# Mutating a nanobody against a hydrogenase maturation protease

The binder covers an exposed strand edge and a neighbouring helix on a hydrogenase maturation protease from the TACK group of archaea. This surface mixes hydrophobic side chains with acidic ones. All structures and binding outcomes here come from computation, and experiments could tell a different story.

Target sequence: MPEIVVLGIGNDYIGNDSIGVIVARKLRERLPSSVTVMECPSAFDALMNSPDCDIMIIIDSFLSEEPGSLLVEIHERIDEEGHGASQVDPHGIDVDKLMDLIWFFKKSLKKIVFIGVGVDKVDLSEGIAPAVSHGIELAVDLIANEISKLSRE

Starting nanobody: DVQLVESGGGLVNPGGSLRLSCAASGRTSGIKLDGWFRQAPGKEREFVVAIYWSGTTFDAVSLEGRFTISRDNAKNTVYLQINSLRPEDTAVYYCASTDSRRLIVGSKGAKFDYWGQGTLVTVSS

Here is the predicted structure of the unmutated complex.
Amino acid sequence: MPEIVVLGIGNDYIGNDSIGVIVARKLRERLPSSVTVMECPSAFDALMNSPDCDIMIIIDSFLSEEPGSLLVEIHERIDEEGHGASQVDPHGIDVDKLMDLIWFFKKSLKKIVFIGVGVDKVDLSEGIAPAVSHGIELAVDLIANEISKLSRE
Amino acid sequence: DVQLVESGGGLVNPGGSLRLSCAASGRTSGIKLDGWFRQAPGKEREFVVAIYWSGTTFDAVSLEGRFTISRDNAKNTVYLQINSLRPEDTAVYYCASTDSRRLIVGSKGAKFDYWGQGTLVTVSS
């Protein structure tokens, strides 16, 4: 069975919990203790504080015109394409550069799975819309199912 | 140029099973994702299931695992196995392919570059 680490990105503030953290907490209640589930305030913190593993599942929100939609993106070390893409997140860290850092520091890591839940705005201070709540539940089910499949390999 | 042709549709009784095929020609090594979508009468096209070039699959959870995708690379063919068919599964089923590794699943799933013309599945009432 591969060693799996699940990372929920975001922080746990006042009723406006980050989507990644919410999904991670729900998963912790459903996954076997052999799967490491962590809550990380940022992608950089996830890189610095997570253990090395075979498979890393990273959960976050993404801006989408369709709230509650799911993003699934898979990266594998041996098939990693060189990217010229210089997409900079709001905090100045290029996604491609973050991926390069992950590969460099996580020497056992073979596969990274990004799971995103779509939101139409960054600020969720007014609560979580029904469509987004539905997306959260779909993400939980998707990830739990994927981990179950990997355990049978 | 990639061309996709679906086959295997038809009339089926409730509770039955059906296997759809999607034969690809001109397929390039750049294809990262293959998927199945469906469009019921009067509804928008919806995502059913996808398979990555690596073999990892992702399905719409609302379909309760009744839909399974597989791929035969030697034949350049993608399959959809549909089990426990219900009248609400009546739809035109489309296969699709793309060179993007990003799958966005919403009501439309519009990120695929190549689409077949569809095959009709009718489940009798």

Numbering runs sequentially along each chain rather than following an antibody scheme. Each candidate is made from and compared with the baseline, the best design so far.

## Tryptophan in place of Tyr52

Q: What does tryptophan in place of Tyr52, in the binder's CDR2, do?

A: It is predicted to be harmless, and the baseline stands. Tyrosine hydrogen-bonds to the backbone of target Val72 and rests on Val72 and Ile74. Tryptophan loses the bond and lies against Val72 and Leu142. The binder shifts, pulling its Phe58 off those same two residues, so gains and losses may cancel.

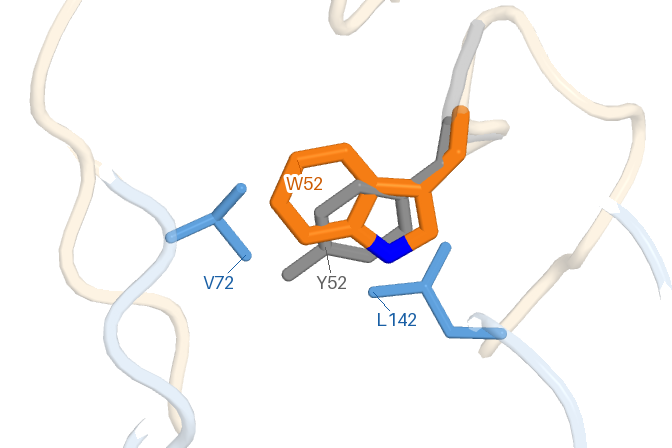
Tryptophan in place of Tyr52 near target Val72 and Leu142, with the old side chain gray, the new one orange and target residues blue. Dashes in these pictures mark polar contacts in a single prediction; the description keeps to bonds found in a majority of the models.

## Glycine in place of Ser54, phenylalanine in place of Leu103

Q: How does the binder fare with glycine in place of Ser54 in CDR2 and phenylalanine in place of Leu103 in CDR3?

A: The pair is predicted to be harmless and is not adopted. Glycine replaces serine's hydrogen bond to target Glu76 with one from its backbone. Phenylalanine keeps leucine's backbone pairing with target Val72 and adds side-chain contact, while binder Tyr52 loses its bond to that valine. This candidate alone cannot separate the two effects.

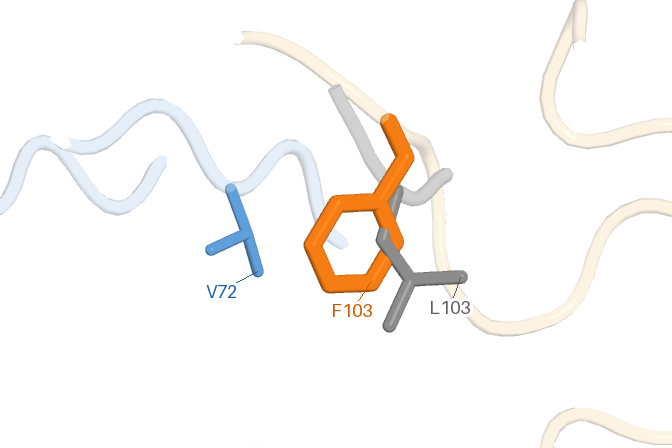
Phenylalanine in place of Leu103, beside target Val72.

## Glycine in place of Ser54

Q: What about glycine in place of Ser54 by itself?

A: This is predicted to be helpful and becomes the baseline. The backbone again takes over the bond to target Glu76, and binder Arg101 gains a salt bridge with target Asp79. Glycine's small size and flexibility may let the loop settle better. The comparison suggests that Phe103 offsets this benefit in the previous candidate.

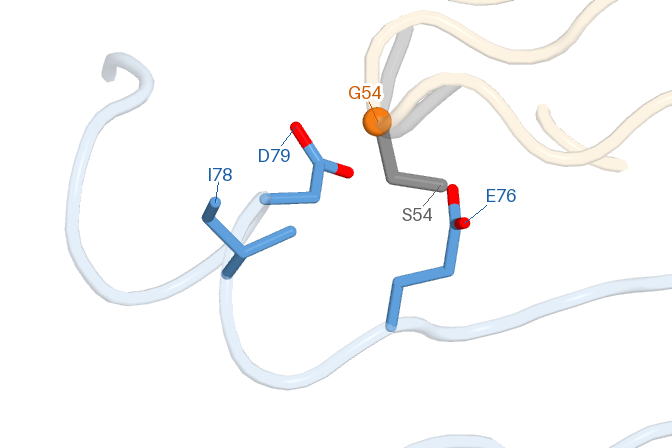
Glycine in place of Ser54, near target Glu76, Ile78 and Asp79.

## Phenylalanine in place of Ile104

Q: What follows from phenylalanine in place of Ile104 in CDR3?

A: The prediction is that it is very harmful. Isoleucine nestles against target Phe62 and Leu71, whereas the ring touches Phe62 and Ser69. Trading a hydrophobic partner for a polar one suggests that the larger, flat side chain fits this spot poorly.

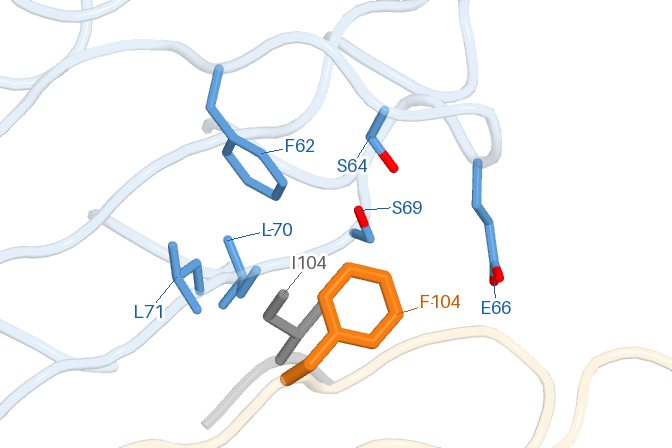
Phenylalanine in place of Ile104, with target residues including Phe62, Ser69 and Leu71.

## Lysine in place of Gly54

Q: How does lysine in place of Gly54 affect the binder?

A: It is predicted to be harmful. Glycine's backbone bond to target Glu76 disappears, and lysine leans on that glutamate without forming a salt bridge. Binder Arg102 also loses its salt bridge with target Glu73. A nearby opposite charge apparently does not make up for adding a side chain here.

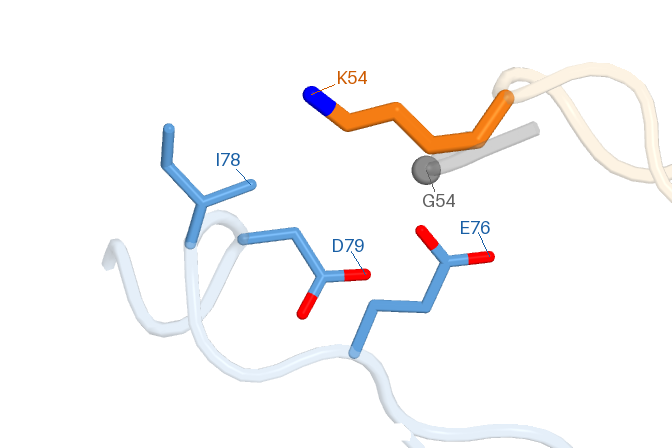
Lysine in place of Gly54, near target Glu76, Ile78 and Asp79.

## Histidine in place of Asp59

Q: What is the effect of histidine in place of Asp59 in CDR2?

A: The mutation is predicted to be harmless, leaving the baseline as it is. Aspartate forms a salt bridge with target Lys149, while histidine has no lasting partner. New links from binder Gly54 to target Glu146 and binder Arg101 to target Glu76 may compensate, or the original bridge may contribute little.

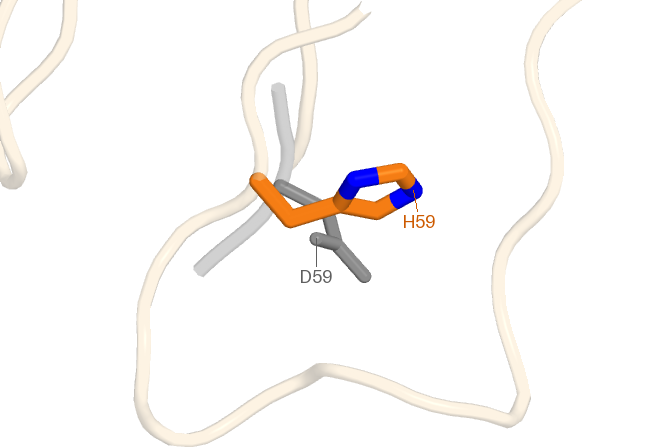
Histidine in place of Asp59, with no target residue close enough to draw.

## Threonine in place of Arg101

Q: What happens with threonine in place of Arg101 in CDR3?

A: The predicted effect is harmful. Arginine lies against target His75 and pairs with Asp79. Threonine instead hydrogen-bonds to target Glu73, which loses its salt bridge with binder Arg102. A short, branched side chain may suit this position poorly and unsettle its neighbour.

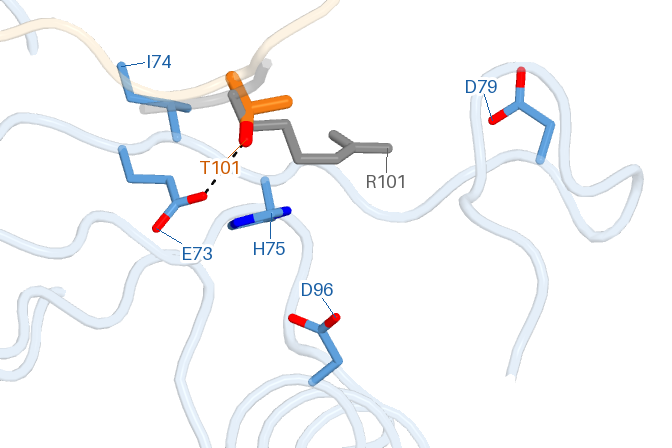
Threonine in place of Arg101, with target residues including Glu73, His75 and Asp79.

## Tyrosine in place of Thr57, glutamate in place of Ser107

Q: What comes of tyrosine in place of Thr57 in CDR2 with glutamate in place of Ser107 in CDR3?

A: Together they are predicted to be harmful. Threonine only grazes target Glu146, and tyrosine only grazes Leu138 as the binder shifts. Glutamate keeps the backbone bond to target Glu66 but replaces serine's side-chain bond with a like charge. Repulsion is a plausible cause, though neither mutation is tested alone.

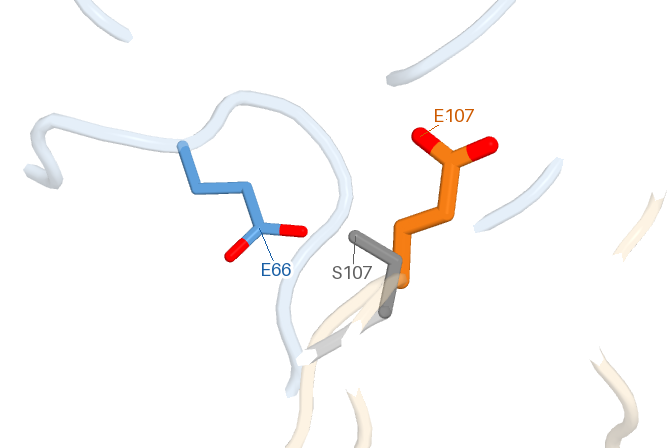
Glutamate in place of Ser107, beside target Glu66.

## Isoleucine in place of Tyr52

Q: What does isoleucine in place of Tyr52 do?

A: It is predicted to be helpful, and the baseline now carries Ile52 and Gly54. Tyrosine's bond to the backbone of target Val72 and its contact with Ile74 give way to packing against Val72 and Leu142. Binder Trp53 also settles onto all three residues. Covering this hydrophobic patch seems to be worth more than the lost hydrogen bond.

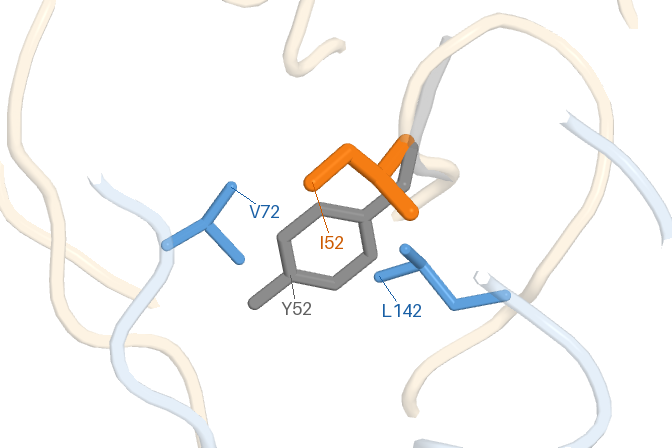
Isoleucine in place of Tyr52, beside target Val72 and Leu142.

## Lysine in place of Arg101

Q: How does lysine in place of Arg101 compare?

A: Lysine is predicted to be harmless, and arginine stays. Both pair their backbone with target Ile74 and form salt bridges with Glu76 and Asp79. Either long, positive side chain appears able to serve.

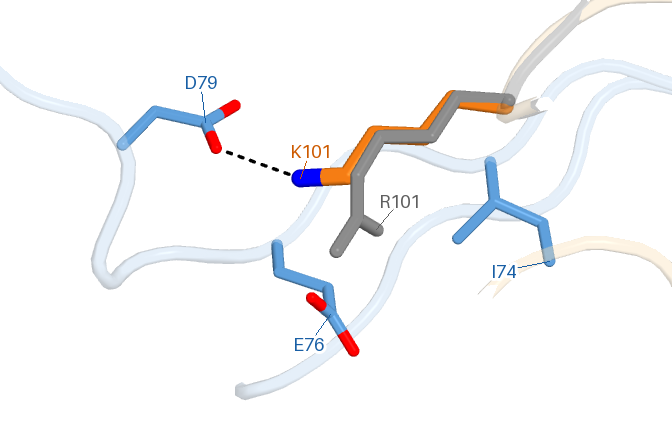
Lysine in place of Arg101, near target Ile74, Glu76 and Asp79.

## Leucine in place of Phe58

Q: What is the result of leucine in place of Phe58 in CDR2?

A: On this baseline it is predicted to be very harmful. Phenylalanine spans target Leu70 and Leu138, but leucine reaches only Leu138. With the compact Ile52 nearby, the smaller side chain probably leaves the hydrophobic surface underfilled.

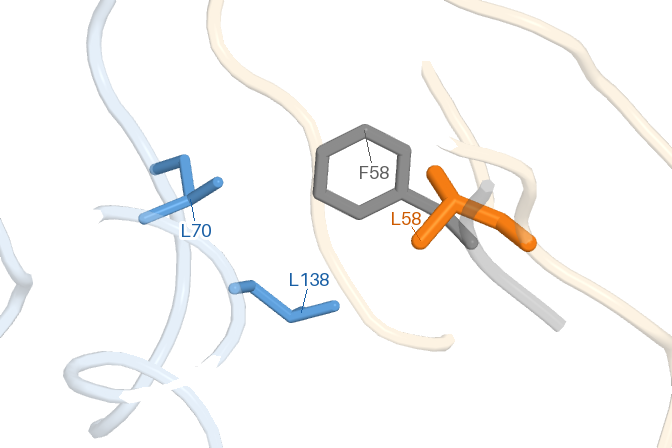
Leucine in place of Phe58, near target Leu70 and Leu138.

## Tryptophan in place of Ile52, leucine in place of Phe58

Q: What if tryptophan in place of Ile52 accompanies leucine in place of Phe58?

A: The combination is predicted to be helpful, giving a baseline with Trp52, Gly54 and Leu58. Tryptophan keeps isoleucine's contacts with target Val72 and Leu142, while leucine loses Leu70 and only brushes Leu138. Binder Trp53 leaves the hydrophobic patch for target Lys149, and its backbone and that of Gly54 bond to target Glu146.

Leu58 alone is predicted to be very harmful, and Trp52 makes no difference in the starting design, so the effects appear to depend on context. Perhaps there is room for one large ring between the two positions.

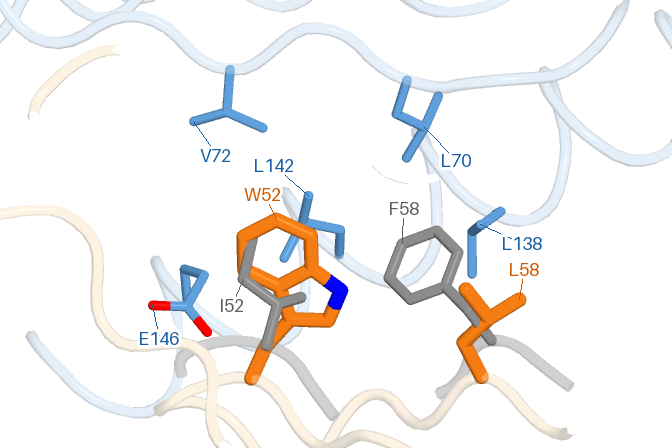
Tryptophan in place of Ile52 and leucine in place of Phe58, with target Leu70, Val72, Leu138, Leu142 and Glu146.

## Tyrosine in place of Gly54

Q: How does the binder respond to tyrosine in place of Gly54?

A: This is predicted to be harmful. Glycine's backbone bond to target Glu146 is lost, and tyrosine lies on Ile74 and Glu76, bonding to the Ile74 backbone. The binder shifts, its Ile31 leaving target Val72 and Ile74 and its Trp52 leaving Leu142. The new contacts seem to come at the expense of a better arrangement.

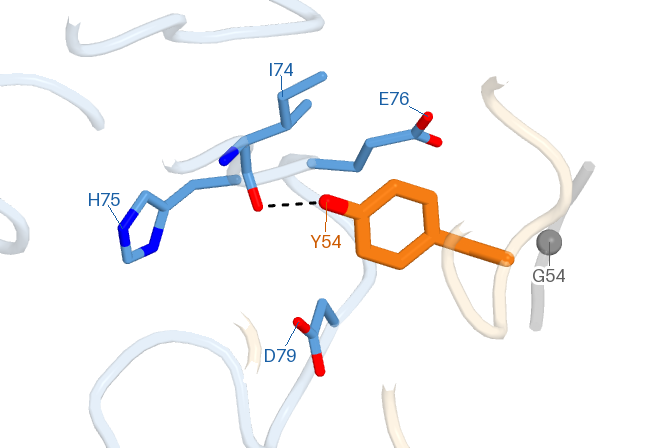
Tyrosine in place of Gly54, with target residues including Ile74 and Glu76.

## Threonine in place of Leu103

Q: What does threonine in place of Leu103 bring?

A: A harmful effect is predicted. The backbone pairing with target Val72 survives, so that contact does not explain the result. Elsewhere, binder Trp52 leaves Val72, Trp53 loses its bond to target Glu146, and Arg101 loses target Asp79. Leucine may help by supporting the binder's own loops.

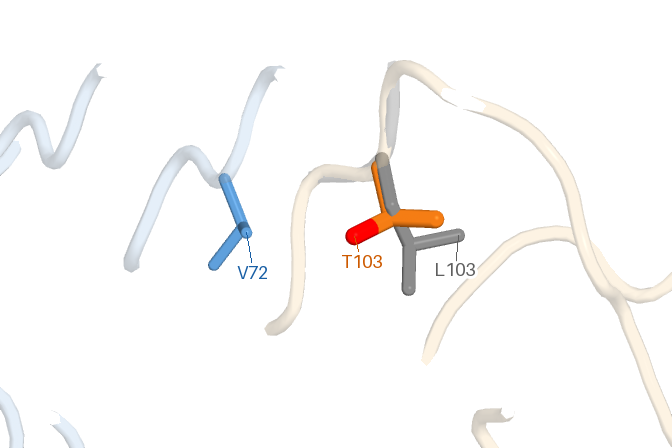
Threonine in place of Leu103, beside target Val72.

## Serine in place of Gly54

Q: What happens with serine in place of Gly54, restoring the starting residue?

A: The reversal is predicted to be harmful. Serine touches and hydrogen-bonds to target Glu76, replacing glycine's link to Glu146. As the binder shifts, its Trp53 loses target Glu146 and Lys149, and its Thr56 loses a bond to the backbone of target Asp141. Even a small side chain seems to draw the loop off the helix.

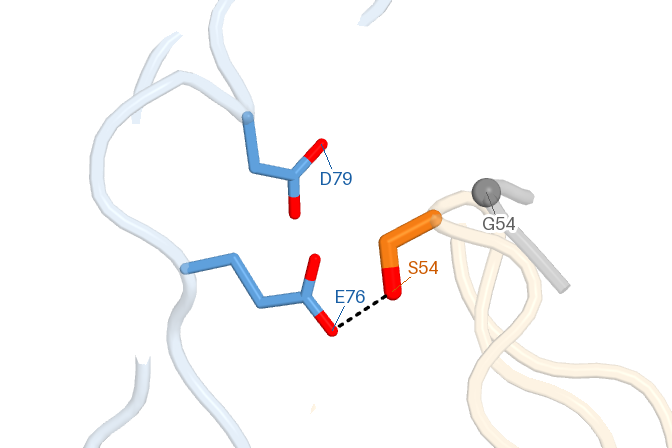
Serine in place of Gly54, near target Glu76 and Asp79.

## Aspartate in place of Thr56, glutamate in place of Arg101

Q: How do aspartate in place of Thr56 in CDR2 and glutamate in place of Arg101 fare together?

A: They are predicted to be harmful. Threonine hydrogen-bonds to target Asp141, Leu142 and Asn145. In the shifted complex, aspartate instead touches Ile74 and pairs with Lys111, close to the like-charged Glu76. Glutamate trades arginine's links to target Ile74, Glu76 and Asp79 for a bond to His75. Added negative charge probably suits this acidic surface poorly, but the blame cannot be divided.

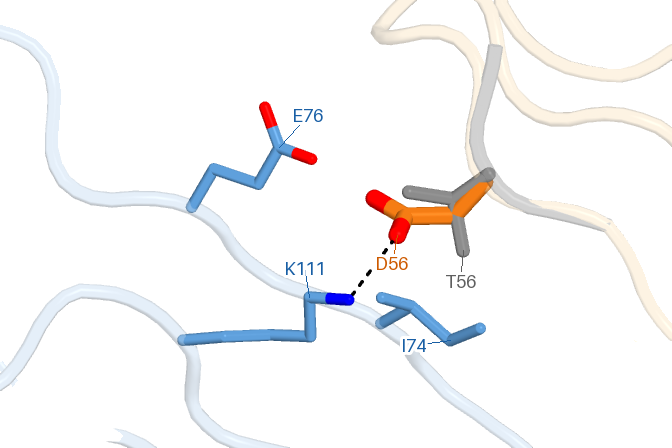
Aspartate in place of Thr56, near target Ile74, Glu76 and Lys111.

## Glutamine in place of Arg101

Q: What is the effect of glutamine in place of Arg101?

A: It is predicted to be harmless, and the baseline is unchanged. The salt bridges with target Glu76 and Asp79 vanish, but the backbone pairing with Ile74 holds, and binder Trp53 gains contact with target Glu153. Positive charge therefore seems dispensable here.

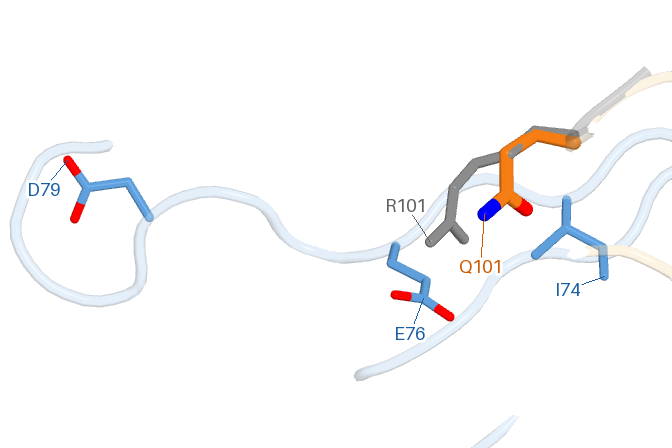
Glutamine in place of Arg101, near target Ile74, Glu76 and Asp79.

## The resulting design

The best design has tryptophan in place of Tyr52, glycine in place of Ser54 and leucine in place of Phe58. It is predicted to bind far better than the starting nanobody, and its interface is modelled with confidence.

Final sequence: DVQLVESGGGLVNPGGSLRLSCAASGRTSGIKLDGWFRQAPGKEREFVVAIWWGGTTLDAVSLEGRFTISRDNAKNTVYLQINSLRPEDTAVYYCASTDSRRLIVGSKGAKFDYWGQGTLVTVSS

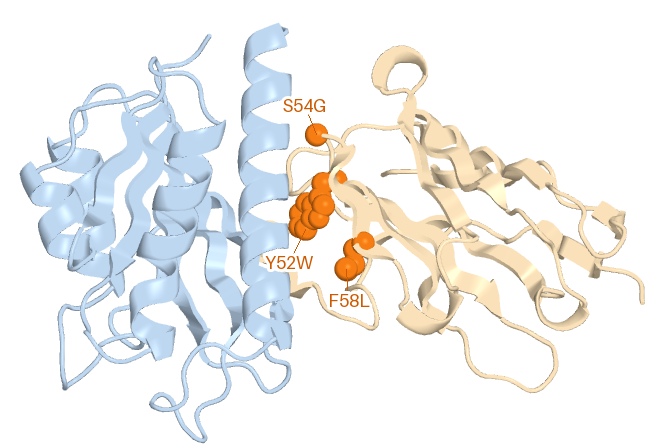
The whole final complex, with the target pale blue, the binder pale orange and side chains that differ from the start as orange spheres.

## What this target wants

The predictions favor a CDR3 that pairs with the strand edge, through backbone bonds from binder positions 101, 103 and 105 to target Ile74, Val72 and Leu70. Position 101 accepts a long polar side chain, positive or neutral, and position 103 does best with leucine among those tried. Binder Ile104 fits against target Phe62 and Leu71, Arg102 pairs with target Glu73, and Ser107 bonds to target Glu66.

In CDR2, the predictions favor hydrophobic cover for target Val72 and Leu142, with binder positions 52 and 58 chosen together: tryptophan with leucine does best, followed by isoleucine with phenylalanine. Glycine is preferred at 54, where it joins Trp53 in bonding to target Glu146, while binder Thr56 hydrogen-bonds to the same helix.

They disfavor a side chain at 54, phenylalanine at 104, threonine at 101 or 103, and leucine at 58 alongside Ile52. Less certainly, since those mutations come only in pairs, they argue against acidic side chains at 56, 101 and 107, near the target's own negative charges.